Student: How does a binder grip a site where aromatic rings and arginines share the same strands, mixing greasy surface with positive charge? The target is a META domain-containing protein from Parapedobacter tibetensis, and the binder is a nanobody.

Target: MIPFLLQIAGETQENSPVYIRFDKAKGSVNGFSGCNRFFGNFHNQDDYIKFNQLASTRMACAEAHKNKLEQEFLAILRDELLRFDVADQTLNIYKDDKLLLMFGLGPLEAL

Starting nanobody: EVQLQESGGGLVQAGGSLRLSCAASGRTYEIEFIGWFRQAPGKEREFVAEINGVVDVTYYADSVKGRFTISRDNAKNTVYLQMNSLKPEDTAVYYCAALEFGSEDFGYWGQGTQVTVSS

Modelled complex:
């Protein structure tokens, strides 16, 4: 099951190409931020989550809005003080009690 | 472990069309992208096209844009490369390759299928 981005900073994302995947055993995270693949590590304790060593591939999209979404998305993940919860079928990321990212926990669409 | 099997190669006249297939089996849920690469005699292997297995995203090499279309059928675990308006310079062995989530490089490769475009 791969979380797909549903909202970023209060804006609903229709058919977003952005997804995130966690590997708890390795403490690693990877995904697709709109134009590029990204990789990094994560650590969570209680309701805090922090992402470290985030790197990405360096392709540029022809569609300017995808580049902007990618920059905003990755900037949020790089913040020092994020909280998270899992509610119903969503994964939610907060800063200062403000919902910044909401992912839907939809079914895997693997090949 | 993922296994990839190409099919659909052959001989075609310039201006013609071919459709290549790549059937994936094994742990296909670990695949993030499926791509096509090609290698002509005496040349380095080059990227042709790739498709994300999760979202509707495709990429093409400039040399094939507008002529080739990559697509997928998740129910069949199969990726296709529709090649139209073929040119003699498209002659190569075409390889299907798979990229796992979290990997930087394509780690699974098919055996390759020969495409020959005659003038």
């Amino acid at each position: 099951m791969i979380p797909f981005l549903l909202q970023i900073a209060g804006e609903t994302q229709e058919n977003s190409p952005v997804y995130i995947r966690f590997d708890k055993a390795k403490g690693s995270v990877n995904g697709f931020s709109g134009c590029n693949r990204f990789f990094g590590n994560f650590h969570n304790q209680d309701d805090y989550i922090k992402f470290n060593q985030l790197a990405s591939t360096r392709m540029a999209c022809a569609e300017a809005h995808k580049n902007k979404l990618e920059q905003e998305f990755l900037a949020i993940l790089r913040d020092e003080l994020l909280r998270f919860d899992v509610a119903d079928q969503t994964l939610n990321i907060y800063k200062d009690d403000k919902l910044l990212l909401m992912f839907g926990l939809g079914p895997l669409e693997a090949l | 472990e993922v296994q990839l099997q190409e099919s659909g190669g052959g001989l075609v006249q310039a201006g013609g069309s071919l459709r290549l297939s790549c059937a994936a089996s094994g742990r296909t849920y670990e695949i993030e992208f499926i791509g096509w690469f090609r290698q002509a005699p005496g040349k380095e292997r080059e990227f042709v096209a790739e498709i994300n297995g999760v979202v509707d995203v495709t990429y093409y090499a400039d040399s094939v844009k507008g002529r080739f279309t990559i697509s997928r059928d998740n129910a069949k675990n199969t990726v296709y490369l529709q090649m139209n308006s073929l040119k003699p310079e498209d002659t190569a062995v075409y390889y299907c390759a798979a990229l796992e989530f979290g990997s930087e490089d394509f780690g699974y490769w098919g055996q390759g299928t020969q495409v020959t475009v005659s003038s």

Tutor: It has to balance nonpolar packing with polar partners. Every structure and binding outcome here is computed, not measured. Numbering is sequential along each chain, not an antibody scheme.

Student: The first step changes the binder with p.Phe33Met in CDR1 and p.Gly53Val in CDR2. Phe33 lies against target Phe32 and Arg37, while Gly53 grazes target Glu109 and Leu111. What happens?

Tutor: The design ranks higher and becomes the baseline. Met33 keeps only Arg37, and Val53 has no steady partner. Binder Glu104 gains target Phe39, while framework Arg72 and Asn77 leave Leu111. These contacts don't clearly explain the gain.

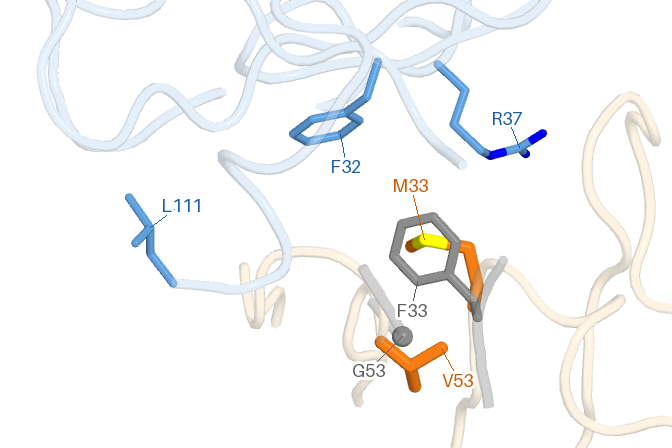
Changes p.Phe33Met and p.Gly53Val by target Phe32, Arg37 and Leu111, with old side chains gray, new ones orange and target residues blue. The close-ups each come from a single predicted structure, whose polar contacts are dashed; only those that persist from model to model count as bonds in the text.

Student: What about p.Asn52Leu with p.Phe101Gln? Asn52 in CDR2 hydrogen-bonds to target Tyr19; Phe101 in CDR3 touches target Ile2, Tyr19 and Arg21.

Tutor: Computed binding drops sharply, and no reliable pose emerges. Leucine's side chain cannot hydrogen-bond and glutamine has no ring, so either could be responsible.

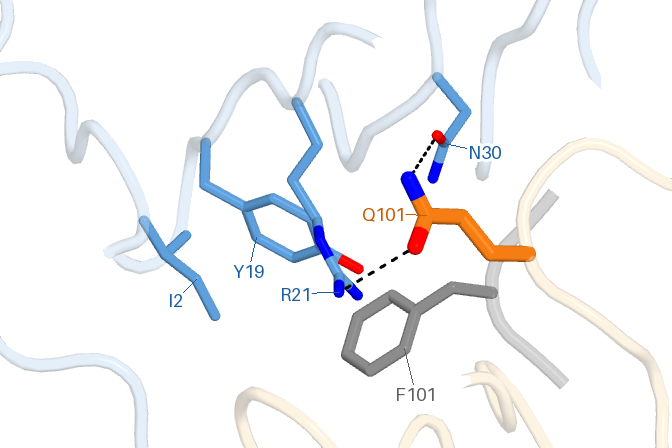
Change p.Phe101Gln by target Ile2, Tyr19 and Arg21.

Student: And p.Asn52Val with p.Val57Met? Asn52 bonds to target Tyr19, and Val57 in CDR2 rests on target Phe32.

Tutor: That ranks far lower, with the docking uncertain. Losing the asparagine's amide is a shared suspect, though the longer methionine may also fit poorly.

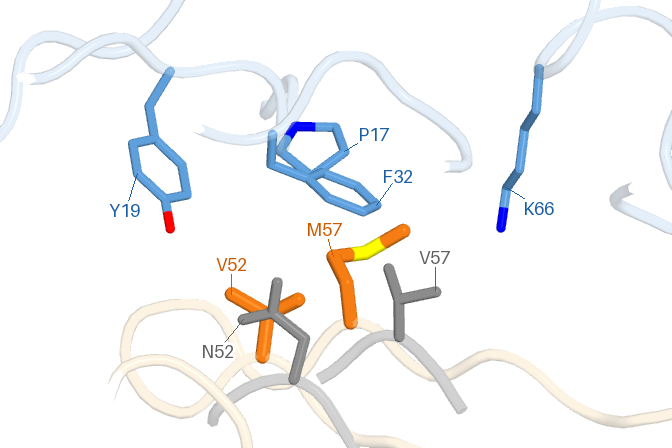
Changes p.Asn52Val and p.Val57Met by target Pro17, Tyr19 and Phe32.

Student: Next come p.Val55Leu and p.Ser103Met. Val55 in CDR2 touches target Phe4, Pro17, Tyr19 and Phe32; Ser103 in CDR3 has a backbone hydrogen bond with target Arg37.

Tutor: The modelled interaction gets much weaker, without a dependable pose. Both replacements are larger, so crowding is plausible.

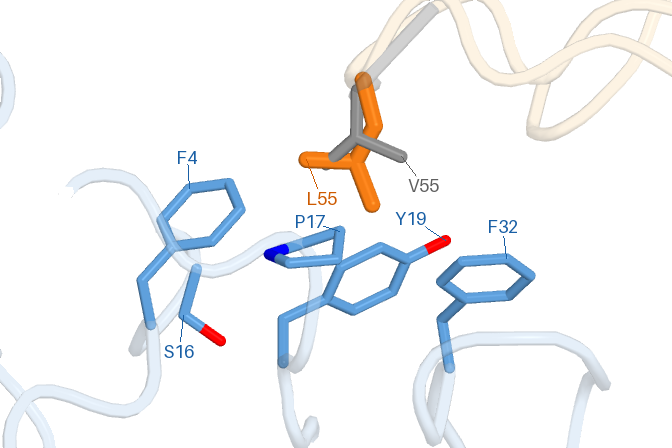
Change p.Val55Leu laid onto the earlier pose, by target Phe4, Pro17, Tyr19 and Phe32.

Student: What of p.Glu32Phe in CDR1 with p.Leu99Phe in CDR3? Both old residues touch target Arg37, and Glu32 hydrogen-bonds to target Tyr19.

Tutor: They are predicted to diminish binding greatly, and the binder finds no convincing placement. Rings can stack on arginine, but these may lack room, and the carboxylate that bonded to Tyr19 is gone.

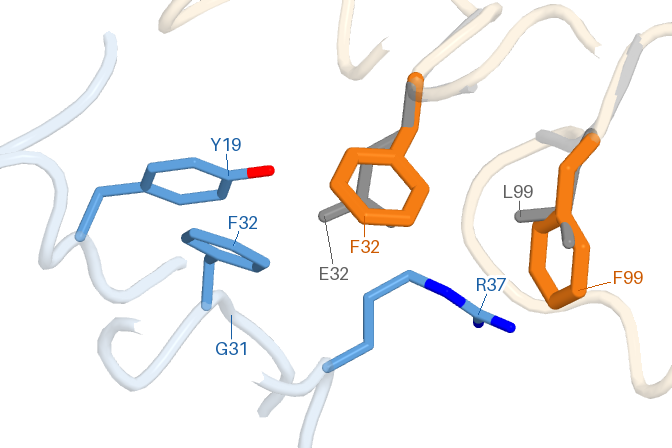
Changes p.Glu32Phe and p.Leu99Phe laid onto the earlier pose, by target Tyr19 and Arg37.

Student: How about p.Asn52Asp and p.Val54Ala in CDR2? Asn52 bonds to target Tyr19, and Val54 leans on it.

Tutor: The pair ranks far lower, with no trustworthy pose. Aspartate keeps the shape but may bury a charge, while alanine offers the ring less surface.

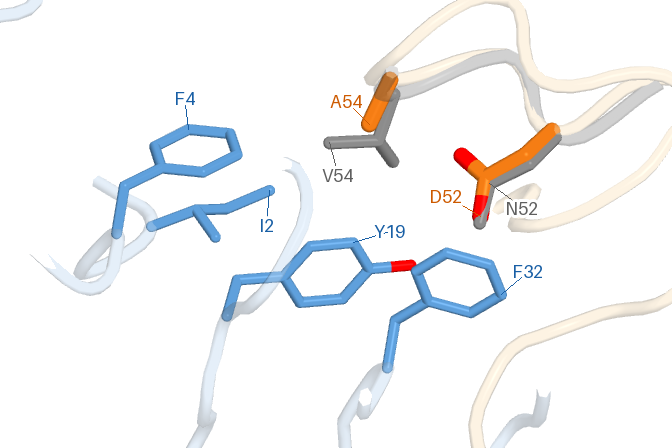
Changes p.Asn52Asp and p.Val54Ala laid onto the earlier pose, by target Phe4, Tyr19 and Phe32.

Student: Then p.Glu32Ser with p.Phe101Arg? Glu32 meets target Tyr19 and Arg37; Phe101 covers target Ile2, Tyr19 and Arg21.

Tutor: Computed binding goes far down, and the pose is unresolved. Serine may be too short to reach Tyr19, and the new arginine could repel Arg21.

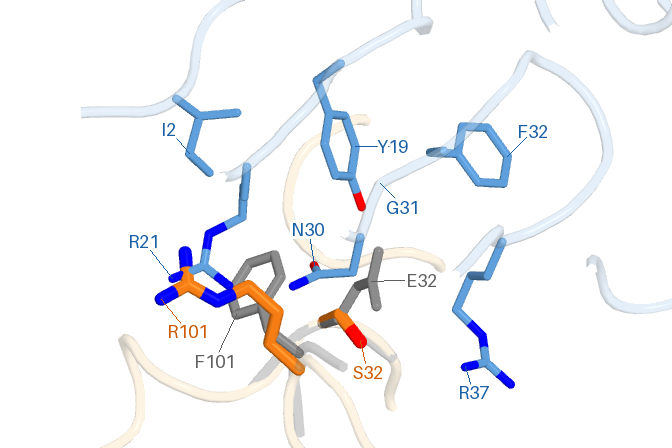
Changes p.Glu32Ser and p.Phe101Arg laid onto the earlier pose, by target Tyr19, Arg21 and Arg37.

Student: Consider p.Tyr59Asp with p.Leu99Val. Tyr59, at the end of CDR2, bonds to the backbone of target Cys35 and touches target Met59; Leu99 touches target Arg37.

Tutor: The modelled interaction weakens greatly, leaving no credible pose. A charge beside Met59 or branching at binder position 99 could be unwelcome; this step cannot separate them.

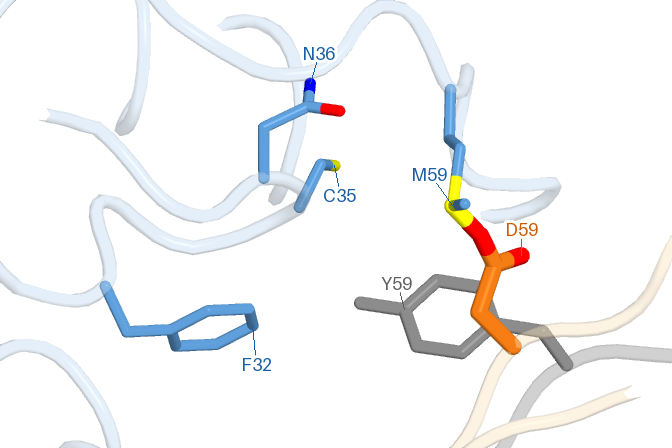
Change p.Tyr59Asp by target Cys35 and Met59.

Student: What do p.Leu99Ala and p.Glu104Leu do in CDR3? Leu99 sits against target Arg37, and Glu104 against target Phe39.

Tutor: They are predicted to boost binding, and both join the baseline. Ala99 only brushes Arg37, but Leu104 makes a backbone hydrogen bond with it and packs against target Arg37, Phe38, Phe39, Ala55, Ser56 and Thr57. That patch probably suits a nonpolar side chain better than a carboxylate, though alanine may contribute.

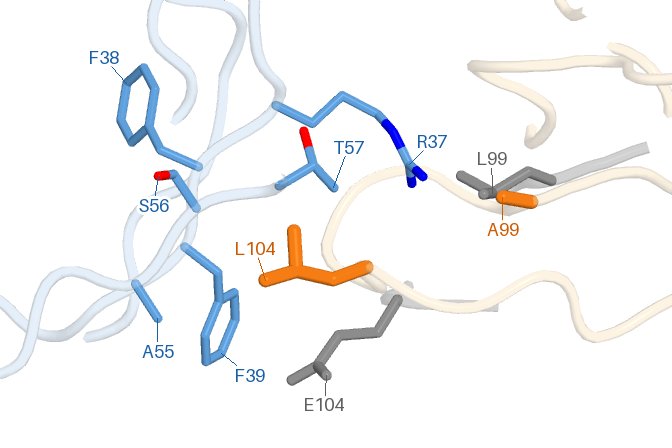
Changes p.Leu99Ala and p.Glu104Leu by target Arg37, Phe38, Phe39 and Thr57.

Student: And p.Phe101Tyr with p.Ser103Ala? Phe101 contacts target Ile2, Tyr19 and Arg21; Ser103's backbone bonds to target Arg37.

Tutor: The ranking is essentially unchanged, so the baseline stays. Tyr101 keeps Ile2 and Arg21 but not Tyr19, and binder Val54 loses target Phe4. Ala103 keeps the backbone bond, suggesting the serine hydroxyl is dispensable.

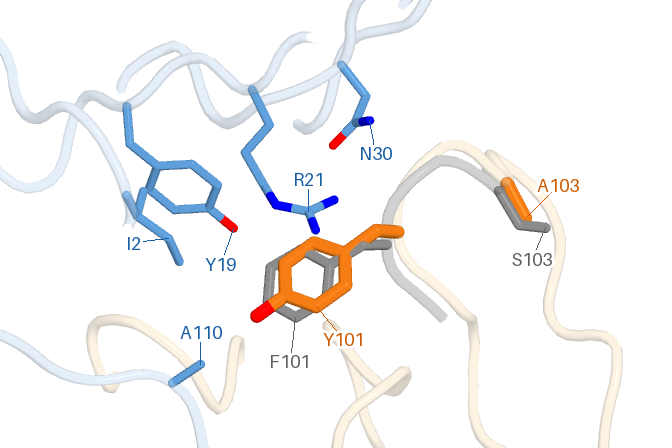
Changes p.Phe101Tyr and p.Ser103Ala by target Ile2, Tyr19 and Arg21.

Student: What about p.Gly102Thr and p.Ser103Gly? Gly102 skims target Asn30 and Phe39, next to Ser103's bond with target Arg37.

Tutor: This ranks far lower. Thr102 still only skims, and Gly103 keeps the bond. Binder Leu104 loses target Thr57, while Arg37 gains a salt bridge with binder Glu32 and a backbone bond with binder Glu100. The contacts explain little; moving the glycine may alter the loop's preferred shape.

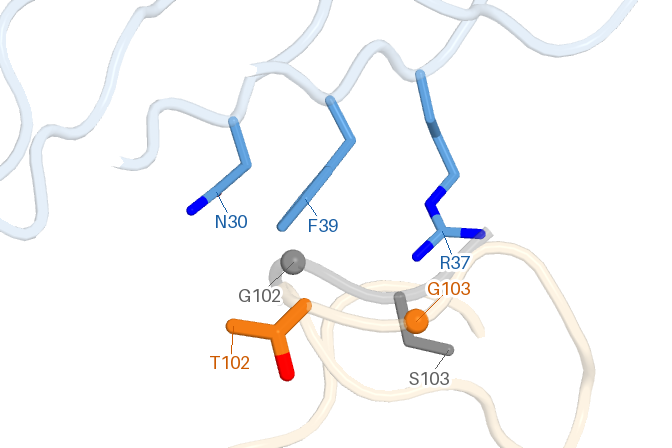
Changes p.Gly102Thr and p.Ser103Gly by target Asn30, Arg37 and Phe39.

Student: Now p.Ala99Glu with p.Leu104Ser? Ala99 grazes target Arg37, and Leu104 spans target Arg37 to Phe39 and Ala55 to Thr57.

Tutor: Computed binding goes down. Ser104 only brushes Arg37 and Phe39. Binder Glu99 and Glu32 form salt bridges with Arg37, and Glu100 adds a backbone bond, but these apparently don't repay the leucine's lost packing.

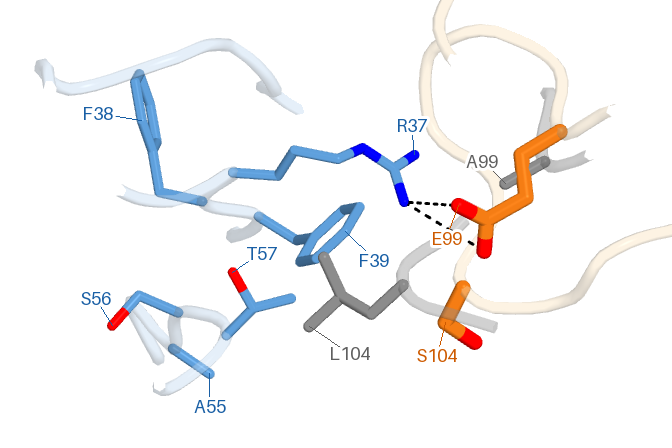
Changes p.Ala99Glu and p.Leu104Ser by target Arg37, Phe39 and Thr57.

Student: How do p.Asn52Tyr and p.Phe101Leu fare? Both old residues meet target Tyr19, and Phe101 also reaches target Ile2 and Arg21.

Tutor: The modelled interaction gets far weaker, with no reliable pose. Tyrosine may be too bulky, or leucine a poor substitute for a flat ring. Nonpolar, acidic and aromatic replacements of Asn52 all accompany large drops, though never as lone changes.

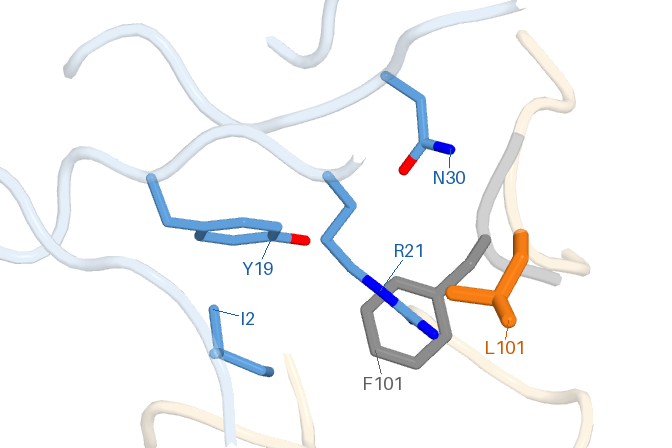
Change p.Phe101Leu by target Ile2, Tyr19 and Arg21.

Student: And p.Phe101Met with p.Gly102Arg? Phe101 lies on target Ile2, Tyr19 and Arg21; Gly102 grazes target Asn30 and Phe39.

Tutor: They are predicted to diminish binding greatly. Met101 keeps only Arg21 and adds a backbone bond to Asn30. Arg102 touches Phe39 and forms a salt bridge with target Asp23, but approaches the positive target Lys26. Binder Glu32 gains a salt bridge to target Arg37 yet stops packing on Tyr19, and binder Val54 loses target Ile2 and Phe4. Lost nonpolar contact and repulsion probably outweigh the new ion pairs.

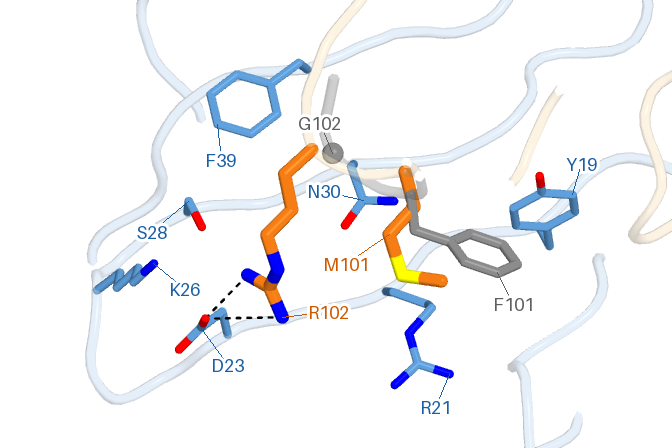
Changes p.Phe101Met and p.Gly102Arg by target Arg21, Asp23, Lys26 and Phe39.

Student: What follows from p.Val57Ile and p.Tyr59Gly? Val57 touches target Phe32; Tyr59 bonds to the backbone of target Cys35 and packs on it and target Met59.

Tutor: Computed binding goes up, making this the baseline. Ile57 reaches target Pro17 as well as Phe32, binder Asn52 gains Phe32, and Gly59 hardly meets Met59. Isoleucine's extra carbon may improve the fit. The tyrosine appears dispensable, so the earlier drop with Asp59 more likely reflects its charge or the accompanying Val99.

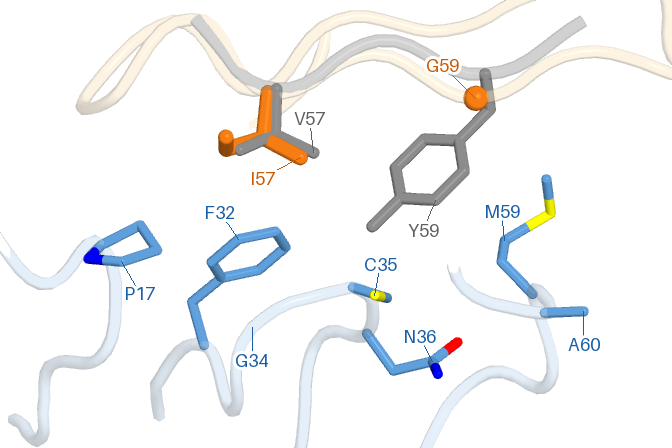
Changes p.Val57Ile and p.Tyr59Gly by target Pro17, Phe32, Cys35 and Met59.

Student: And p.Ser103Gly with p.Leu104Asp? Both backbones bond to target Arg37, and Leu104 covers the patch around target Phe39 and Thr57.

Tutor: That ranks far lower. Gly103 keeps its bond, but Asp104 retains only Phe39, and binder Val54 loses target Ile2. Binder Glu32 and Glu100 again gain their polar links to Arg37. Aspartate probably suits the patch poorly, and glycine may loosen the loop.

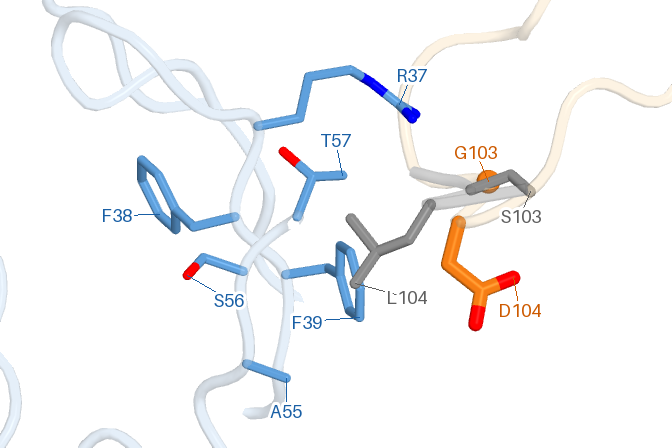
Changes p.Ser103Gly and p.Leu104Asp by target Arg37, Phe39 and Thr57.

Student: Which design is best overall?

Tutor: The one carrying p.Phe33Met, p.Gly53Val, p.Val57Ile, p.Tyr59Gly, p.Leu99Ala and p.Glu104Leu. It ranks far higher than the start, with a confidently predicted interface.

Final nanobody: EVQLQESGGGLVQAGGSLRLSCAASGRTYEIEMIGWFRQAPGKEREFVAEINVVVDITGYADSVKGRFTISRDNAKNTVYLQMNSLKPEDTAVYYCAAAEFGSLDFGYWGQGTQVTVSS

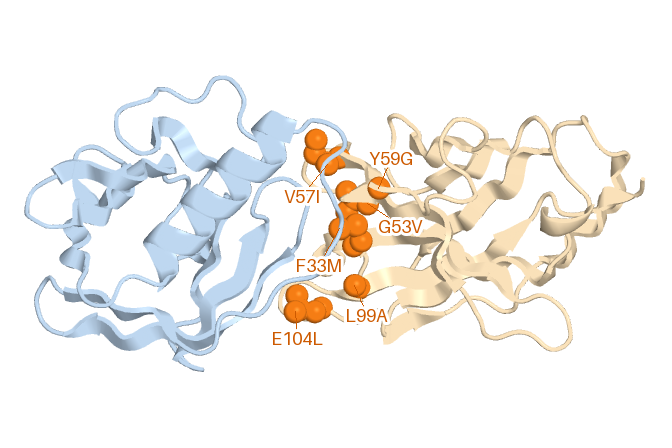
The whole final complex, with the target pale blue, the binder pale orange and side chains that differ from the start as orange spheres.

Student: So what does this target want?

Tutor: The predictions favor nonpolar packing around a few hydrogen bonds, with the caution that every change comes paired. Binder Val54, Val55 and Ile57 give compact, branched cover to target Ile2, Phe4, Pro17, Tyr19 and Phe32, while binder Glu32 and Asn52 supply polar partners for Tyr19. Position 101 favors phenylalanine or tyrosine against target Ile2 and Arg21, followed by glycine at 102 and serine or alanine at 103. Leucine at 104 covers the patch around target Phe39 and Thr57. Target Arg37 takes backbone bonds from 103 and 104, plus packing from binder Met33. Binder positions 59 and 99 can be small.

The predictions argue against replacing Asn52 or Glu32, losing the ring at 101, putting a polar side chain at 104, or trading packing for salt bridges.